# A helical minibinder at the surface of a cyanobacterial nucleotidyltransferase

The starting design was a 74-residue minibinder that laid its second and third helices against a helical face of a nucleotidyltransferase from Cyanobacteriota.

Target: MSRSIQLYLKDILNSIRKIKQYMSHKTQSELLEDEQAFDAVVYNLQIIGEATKKIPEDIRNRQSQIEWKNIIGIRNIITHAYFSIDDEVVWDIIQTKLDPLQSCIETILETENLENNIE

Starting design: SPMTREELEQLVERKKQELLQAVREGKSEEEIAEAYNRALDAIRQFQNEAGDPPKALELFSKMKKEFLEELKKQ

Predicted complex (target, then binder):
């Protein structure tokens, strides 16, 4: 696995961590009312989507438990629907998709990280 | 040579202005989406190379606000 791919994977993990921090102890309505926190969540979801596109398809295909097109599609939704974001979709992603994705990325880093483990 | 923090901020500003110009010129939705993504890429580059995630979020929020305002004018 190349060094640039490792950086994209770490960007995903860092963005998940930030989303969880901005979300900490918030209800859905509290998140929507906190414009700064909502912008931070939206920004980091877009970063996750872009970084996910950079993961080679063969690596992604070895992790079939993740619905990769849905992760990538968050960015497309933002850019094509008059740039409006469905807050229900955002909330569902936060509540149901981030933990499985985090575990998956950690697995990829551990199992595909030959450059760091050769020693 | 590596970009300075000021050069990274200027890159973000240039890409934001390209996005706003694409909206003003009535470019296709696809062309506007491409310009939006290039601006987002510049903000991500700033975050990673300048090491300042709070500022990167500020730049994103400013870009989003100005972009939506420009769309309303059209």
């Amino acid at each position: 696995m190349s060094r640039s791919i490792q950086l994209y994977l770490k960007d995903i993990l860092n963005s998940i961590r930030k989303i969880k921090q901005y979300m900490s102890h918030k209800t859905q309505s509290e998140l929507l009312e906190d414009e700064q926190a909502f912008d931070a969540v939206v920004y980091n979801l877009q970063i996750i989507g872009e970084a996910t596109k950079k993961i080679p398809e063969d690596i992604r295909n070895r992790q079939s438990q993740i619905e990769w097109k849905n992760i990538i599609g968050i960015r497309n939704i933002i850019t094509h629907a008059y740039f409006s974001i469905d807050d229900e979709v955002v909330w569902d992603i936060i509540q149901t998709k981030l933990d499985p994705l985090q575990s998956c990325i950690e697995t990829i880093l551990e199992t595909e990280n030959l450059e760091n483990n050769i020693e | 040579s590596p970009m300075t923090r000021e050069e990274l901020e200027q890159l973000v500003e240039r890409k934001k202005q390209e996005l706003l110009q694409a909206v003003r010129e009535g470019k296709s939705e696809e062309e506007i989406a491409e310009a939006y993504n290039r601006a987002l890429d510049a903000i991500r580059q700033f975050q990673n190379e300048a090491g300042d995630p709070p500022k990167a979020l500020e730049l994103f929020s400013k870009m989003k606000k100005e972009f939506l305002e420009e769309l309303k004018k059209q």

Binder residues Leu40, Ile43, Leu57 and Phe60 gathered around target Tyr43. Binder Tyr36 and Asn37 hydrogen-bonded to target Gln46 and Arg75 respectively, while binder Ser61 and Lys64 engaged target Asp39. Below, residues belong to the binder unless assigned to the target.

Nothing was measured; all structures and outcomes are computational predictions. Each candidate was built on the running best, initially the starting design.

## Around target Asp39, Tyr43 and Arg75

The first candidate, N37G/S61Y, replaced the hydrogen-bond partners of target Arg75 and Asp39. It weakened predicted affinity. Gly37 only grazed the arginine, and Tyr61 rested against the aspartate without bonding to it. Losing both polar links probably explained the decline.

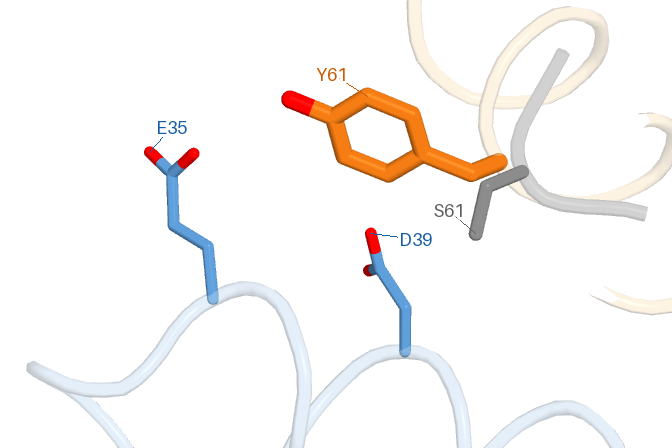
S61Y near target Glu35 and Asp39, with the old side chain gray, the new one orange and target residues blue. These views use one predicted model apiece and draw its polar contacts as dashes; the text counts only contacts that most of the models share.

Y36Q/F60V changed two aromatics: Tyr36 lay against target Gln46, Ile78, Thr79 and Phe83, while Phe60 covered target Val42, Tyr43 and Gln46. Against the running best, the variant ranked far lower for predicted binding. It could not be placed reliably, suggesting that one or both rings helped seat the binder.

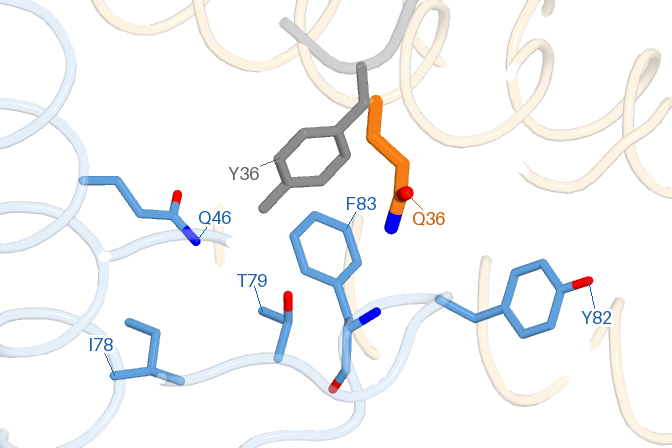
Y36Q with target Gln46, Ile78, Thr79, Tyr82 and Phe83.

A33S/Q47Y altered Ala33, which touched target Thr79, and Gln47, which hydrogen-bonded to target Tyr43. The variant showed greatly reduced binding in the prediction. Ser33 now bonded to target Arg75, and Tyr47 to target Lys18, but these new hydrogen bonds apparently could not replace the original contacts.

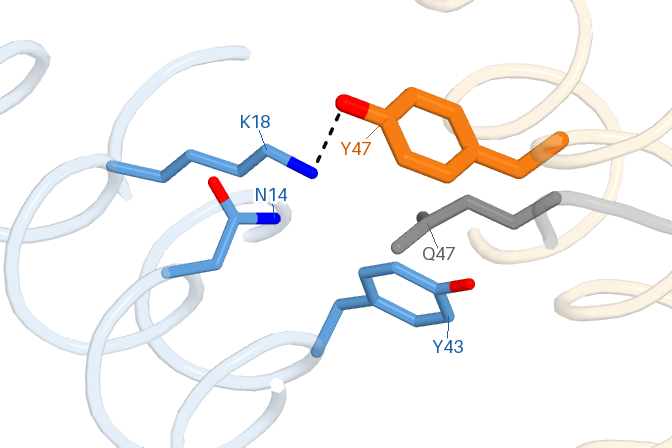
Q47Y with target Asn14, Lys18 and Tyr43.

L57K/L71P replaced Leu57, nestled among target Tyr22, Asp39, Ala40 and Tyr43, along with Leu71, which had no stable target contact. Modelled affinity fell sharply, and no dependable arrangement emerged. Burying a charge or interrupting helix 3 with proline could each have been responsible.

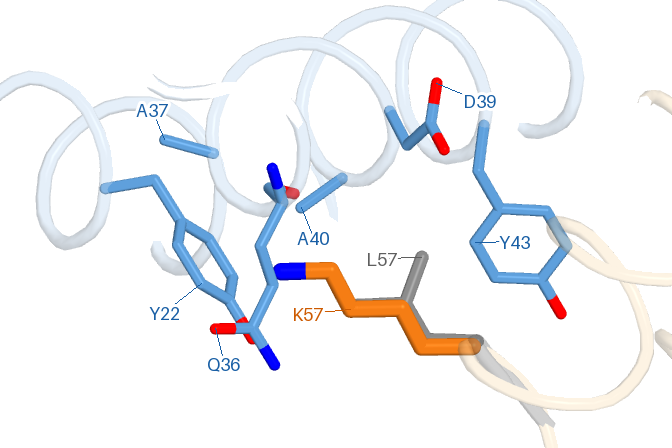
L57K laid onto the earlier design's pose, near target Tyr22, Asp39, Ala40 and Tyr43.

## The edge at target His80 and Phe83

In E29D/D41N/F67H, the original Glu29 touched target His80, Phe67 touched target Phe83, and Asp41 had no steady partner. Predicted affinity stayed about the same. Asp29 and His67 lost their contacts, while Asn41 hydrogen-bonded to target Arg75. Either the changes offset one another or these contacts mattered little.

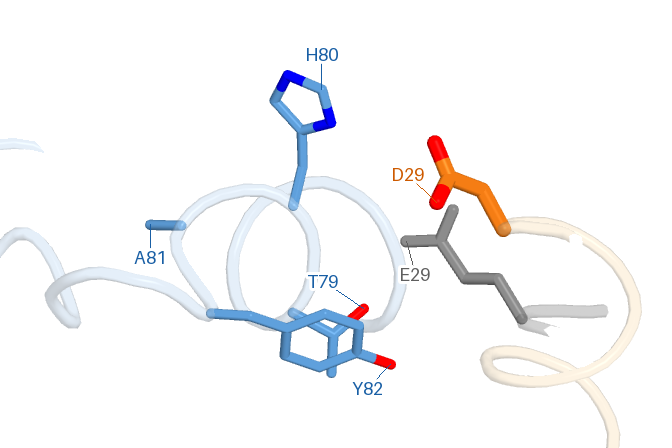
E29D with target Thr79, His80, Ala81 and Tyr82.

Q47Y/F67Y/L71F changed the glutamine bonded to target Tyr43, the ring against target Phe83 and the unengaged Leu71. It ranked far below the running best for computed binding. Tyr67 bonded to the backbone of target Tyr82 and Phe83, and Phe71 leaned on both, but Tyr47 scarcely reached target Tyr43. Gains at the edge seemingly could not repay the lost glutamine bond.

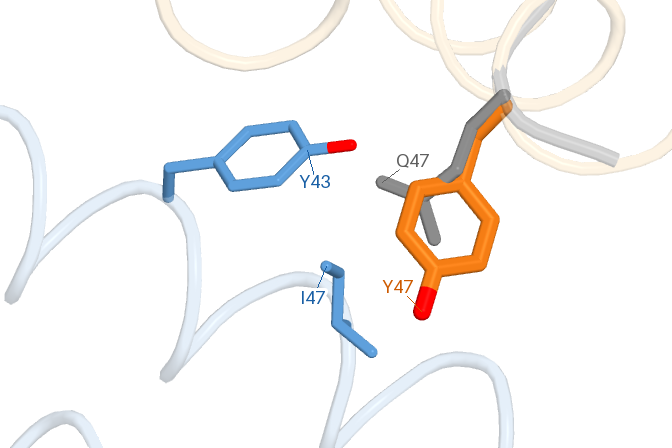
Q47Y near target Tyr43 and Ile47, with the old binder laid onto the new pose.

## The centre at target Tyr43 and Gln46

L57N/F60P replaced two hydrophobic neighbours of target Tyr43. The variant showed much weaker predicted binding and had no trustworthy placement. Asparagine offers less nonpolar surface and proline disrupts helical hydrogen bonding, so both packing and shape may have suffered.

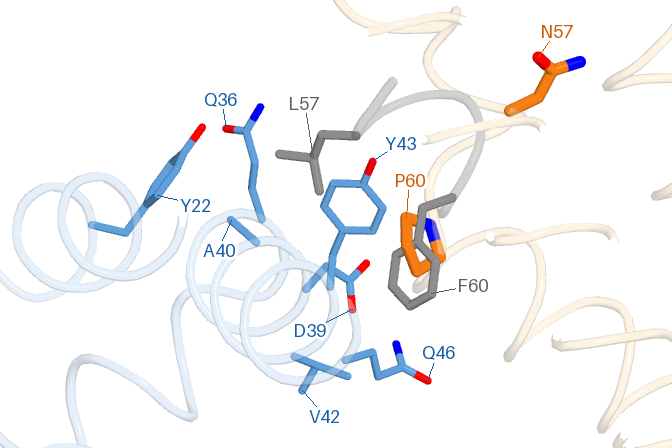
L57N/F60P laid onto the earlier design's pose, near target Tyr22, Val42, Tyr43 and Gln46.

D41R/Q47A reversed the charge of the unengaged Asp41 and shortened the glutamine bonded to target Tyr43. Expected affinity dropped steeply. The binder's position became uncertain, leaving the missing glutamine bond as only a plausible cause.

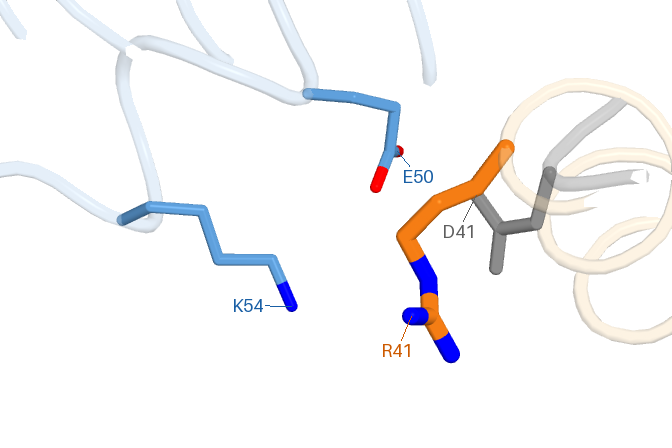
D41R laid onto the earlier design's pose, near target Glu50 and Lys54.

N37D/Q47H/F60Y changed the hydrogen-bond partners of target Arg75 and Tyr43, plus the ring over target Val42. It lowered predicted affinity. His47 kept its bond, and Asp37 formed a salt bridge with target Arg75 but approached the target's negative Glu50. Tyr60 bonded to target Gln46 and left target Val42. Repulsion or poorer packing may have outweighed the gains.

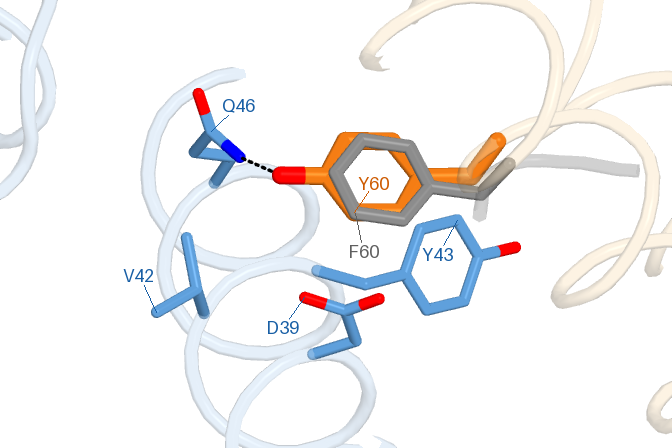
F60Y with target Asp39, Val42, Tyr43 and Gln46.

R44N/F60H replaced Arg44, which lay against target Ile47, and the ring spanning target Val42, Tyr43 and Gln46. Compared with the running best, it ranked far lower for modelled binding. Asn44 retained its contact, but His60 lost target Val42 and bonded to target Gln46, whose bond with binder Tyr36 disappeared. A polar ring seemed a poor substitute here.

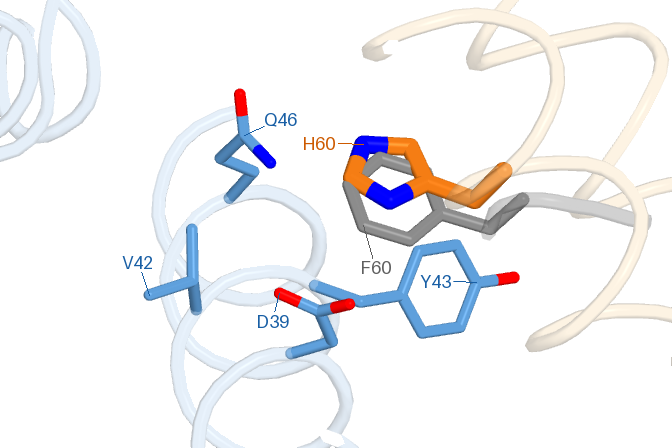
F60H with target Asp39, Val42, Tyr43 and Gln46.

L40I/N48K/F60S altered Leu40 and Phe60, both against target Tyr43 and Gln46, and also Asn48, which brushed target Asp11. The variant showed reduced predicted binding. Ile40 kept only target Gln46, Ser60 kept only target Tyr43, and Lys48 found no lasting partner. Thinner central packing was the likely cost.

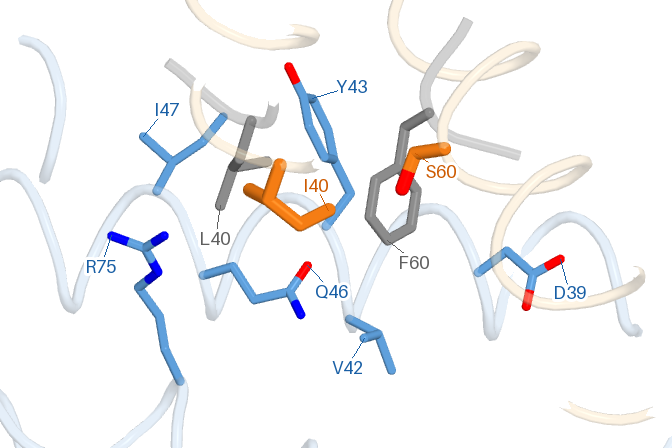
L40I/F60S with target Val42, Tyr43, Gln46 and Ile47.

## Helix 2 along target Arg75 and Ile47

A33K/N37Y/Q47F enlarged the residues that met target Thr79, Arg75 and Tyr43, respectively. Computed affinity fell far below that of the running best. No reliable complex emerged; crowding and the removal of two hydrogen-bonding amides were possible reasons.

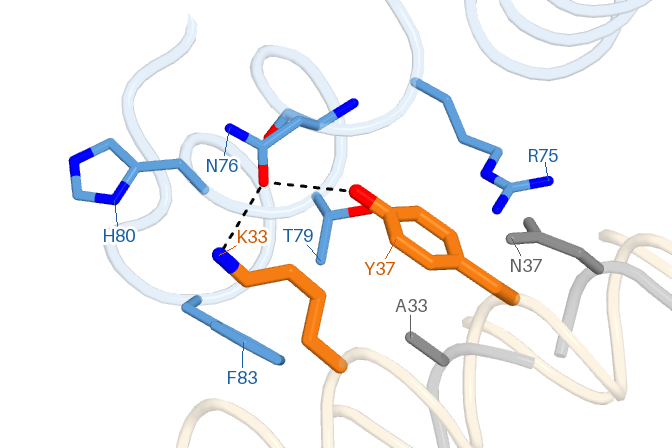
A33K/N37Y with target Arg75, Asn76, Thr79, His80 and Phe83.

R44L/L71K replaced the arginine against target Ile47 and a leucine with no steady target contact. It improved predicted affinity and became the running best. Leu44 touched both target Tyr43 and Ile47, Lys71 reached target Phe83, and Tyr36 gained contact with target Tyr82. Leucine plausibly suited its nonpolar neighbours better than arginine had, although neither substitution was tried alone.

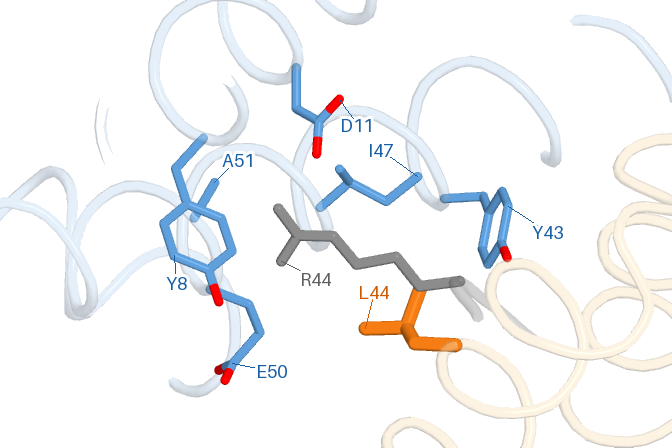
R44L with target residues including Tyr43, Ile47 and Glu50.

L40F/F46L/K71L changed Leu40, now against target Tyr43, Gln46 and Arg75; Phe46, which lacked a steady target contact; and Lys71, beside target Phe83. It ranked above the running best for predicted binding and was carried forward. Phe40 and the restored Leu71 kept those partners, and Leu46 stayed unengaged. New hydrogen bonds joined Glu29 to target His80 and binder Tyr36 to target Tyr82. The larger ring may have filled the interface better, but its contribution was not isolated.

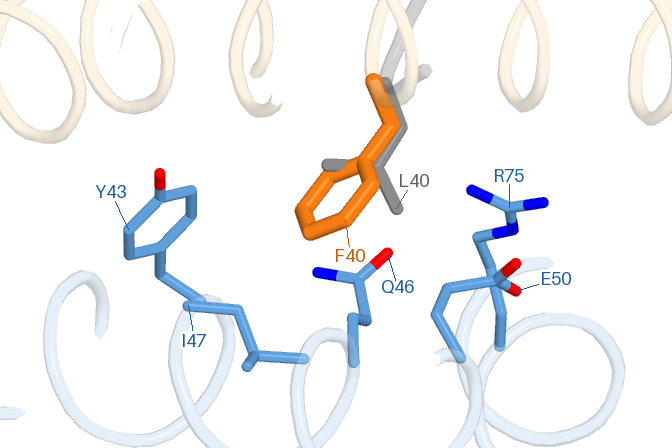
L40F with target Tyr43, Gln46, Ile47, Glu50 and Arg75.

## The aromatic pair beside target Tyr43

E29S/F60V shortened Glu29, bonded to target His80, and also Phe60, now over target Asp39, Val42 and Tyr43. The variant showed greatly reduced modelled binding. Ser29 kept only target Phe83, Val60 kept only target Tyr43, and Tyr36 lost both its hydrogen bonds. The smaller residues may have unsettled the wider interface.

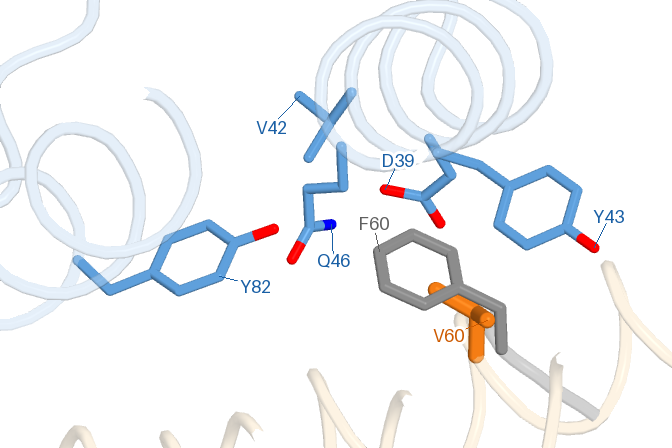
F60V with target Asp39, Val42, Tyr43, Gln46 and Tyr82.

A33N/F60N/S61H replaced an alanine grazing target Thr79, the same central ring, and the serine bonded to target Asp39. Predicted affinity fell sharply. His61 preserved that bond and Asn33 made only glancing contacts, but Asn60 retained just target Tyr43. Lost packing at position 60 was again a likely contributor.

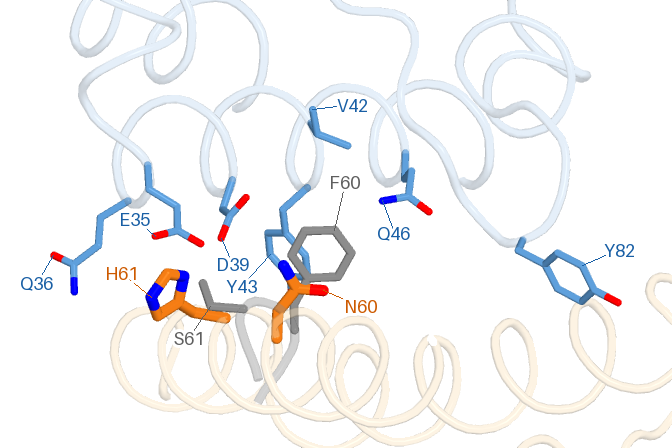
F60N/S61H with target residues including Glu35, Asp39, Val42 and Tyr43.

F40R/L68I changed the ring against target Tyr43, Gln46 and Arg75, and the leucine against target Tyr82. It greatly weakened predicted affinity. Ile68 kept its partner. Arg40 bonded to target Gln46 and formed a salt bridge with target Glu50, but left target Tyr43 and sat near the target's positive Arg75. Repulsion and lost aromatic packing probably outweighed the new bonds.

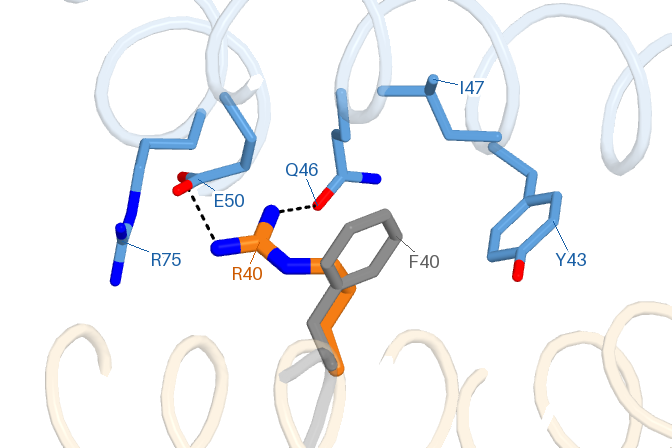
F40R with target Tyr43, Gln46, Ile47, Glu50 and Arg75.

## The whole interface

The best design carried L40F/R44L/F46L, with position 71 back at leucine. It ranked far above the start for predicted binding, and its interface was modelled with confidence.

Final design: SPMTREELEQLVERKKQELLQAVREGKSEEEIAEAYNRAFDAILQLQNEAGDPPKALELFSKMKKEFLEELKKQ

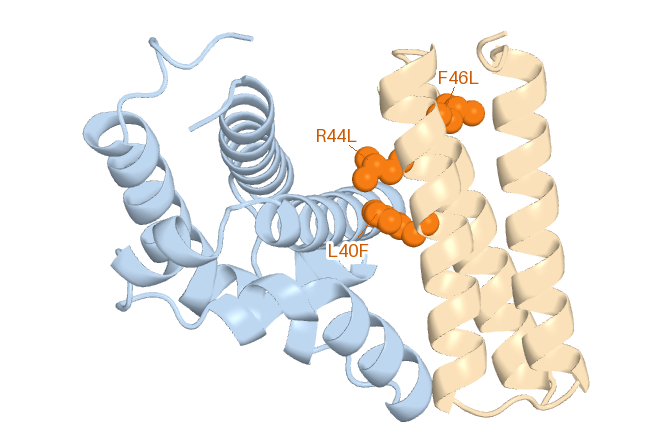
The final complex, with the target pale blue, the binder pale orange and side chains that differ from the start as orange spheres.

The predictions favored a hydrophobic cluster around target Tyr43 and Ile47, built from binder Phe40, Ile43, Leu44, Leu57 and Phe60. Around it they favored well-matched polar partners: Gln47 for target Tyr43, binder Tyr36 for target Gln46 and Tyr82, binder Asn37 for target Arg75, and binder Ser61 and Lys64 for target Asp39. Nonpolar residues at binder positions 67, 68 and 71 covered target Tyr82 and Phe83, though position 67 appeared more tolerant.

Every candidate that replaced Phe60 or Gln47 fared worse, albeit always alongside other substitutions. The predictions also disfavored designs with proline in helix 3, a positive charge at position 40 or 57, or new polar bonds gained at the expense of central packing.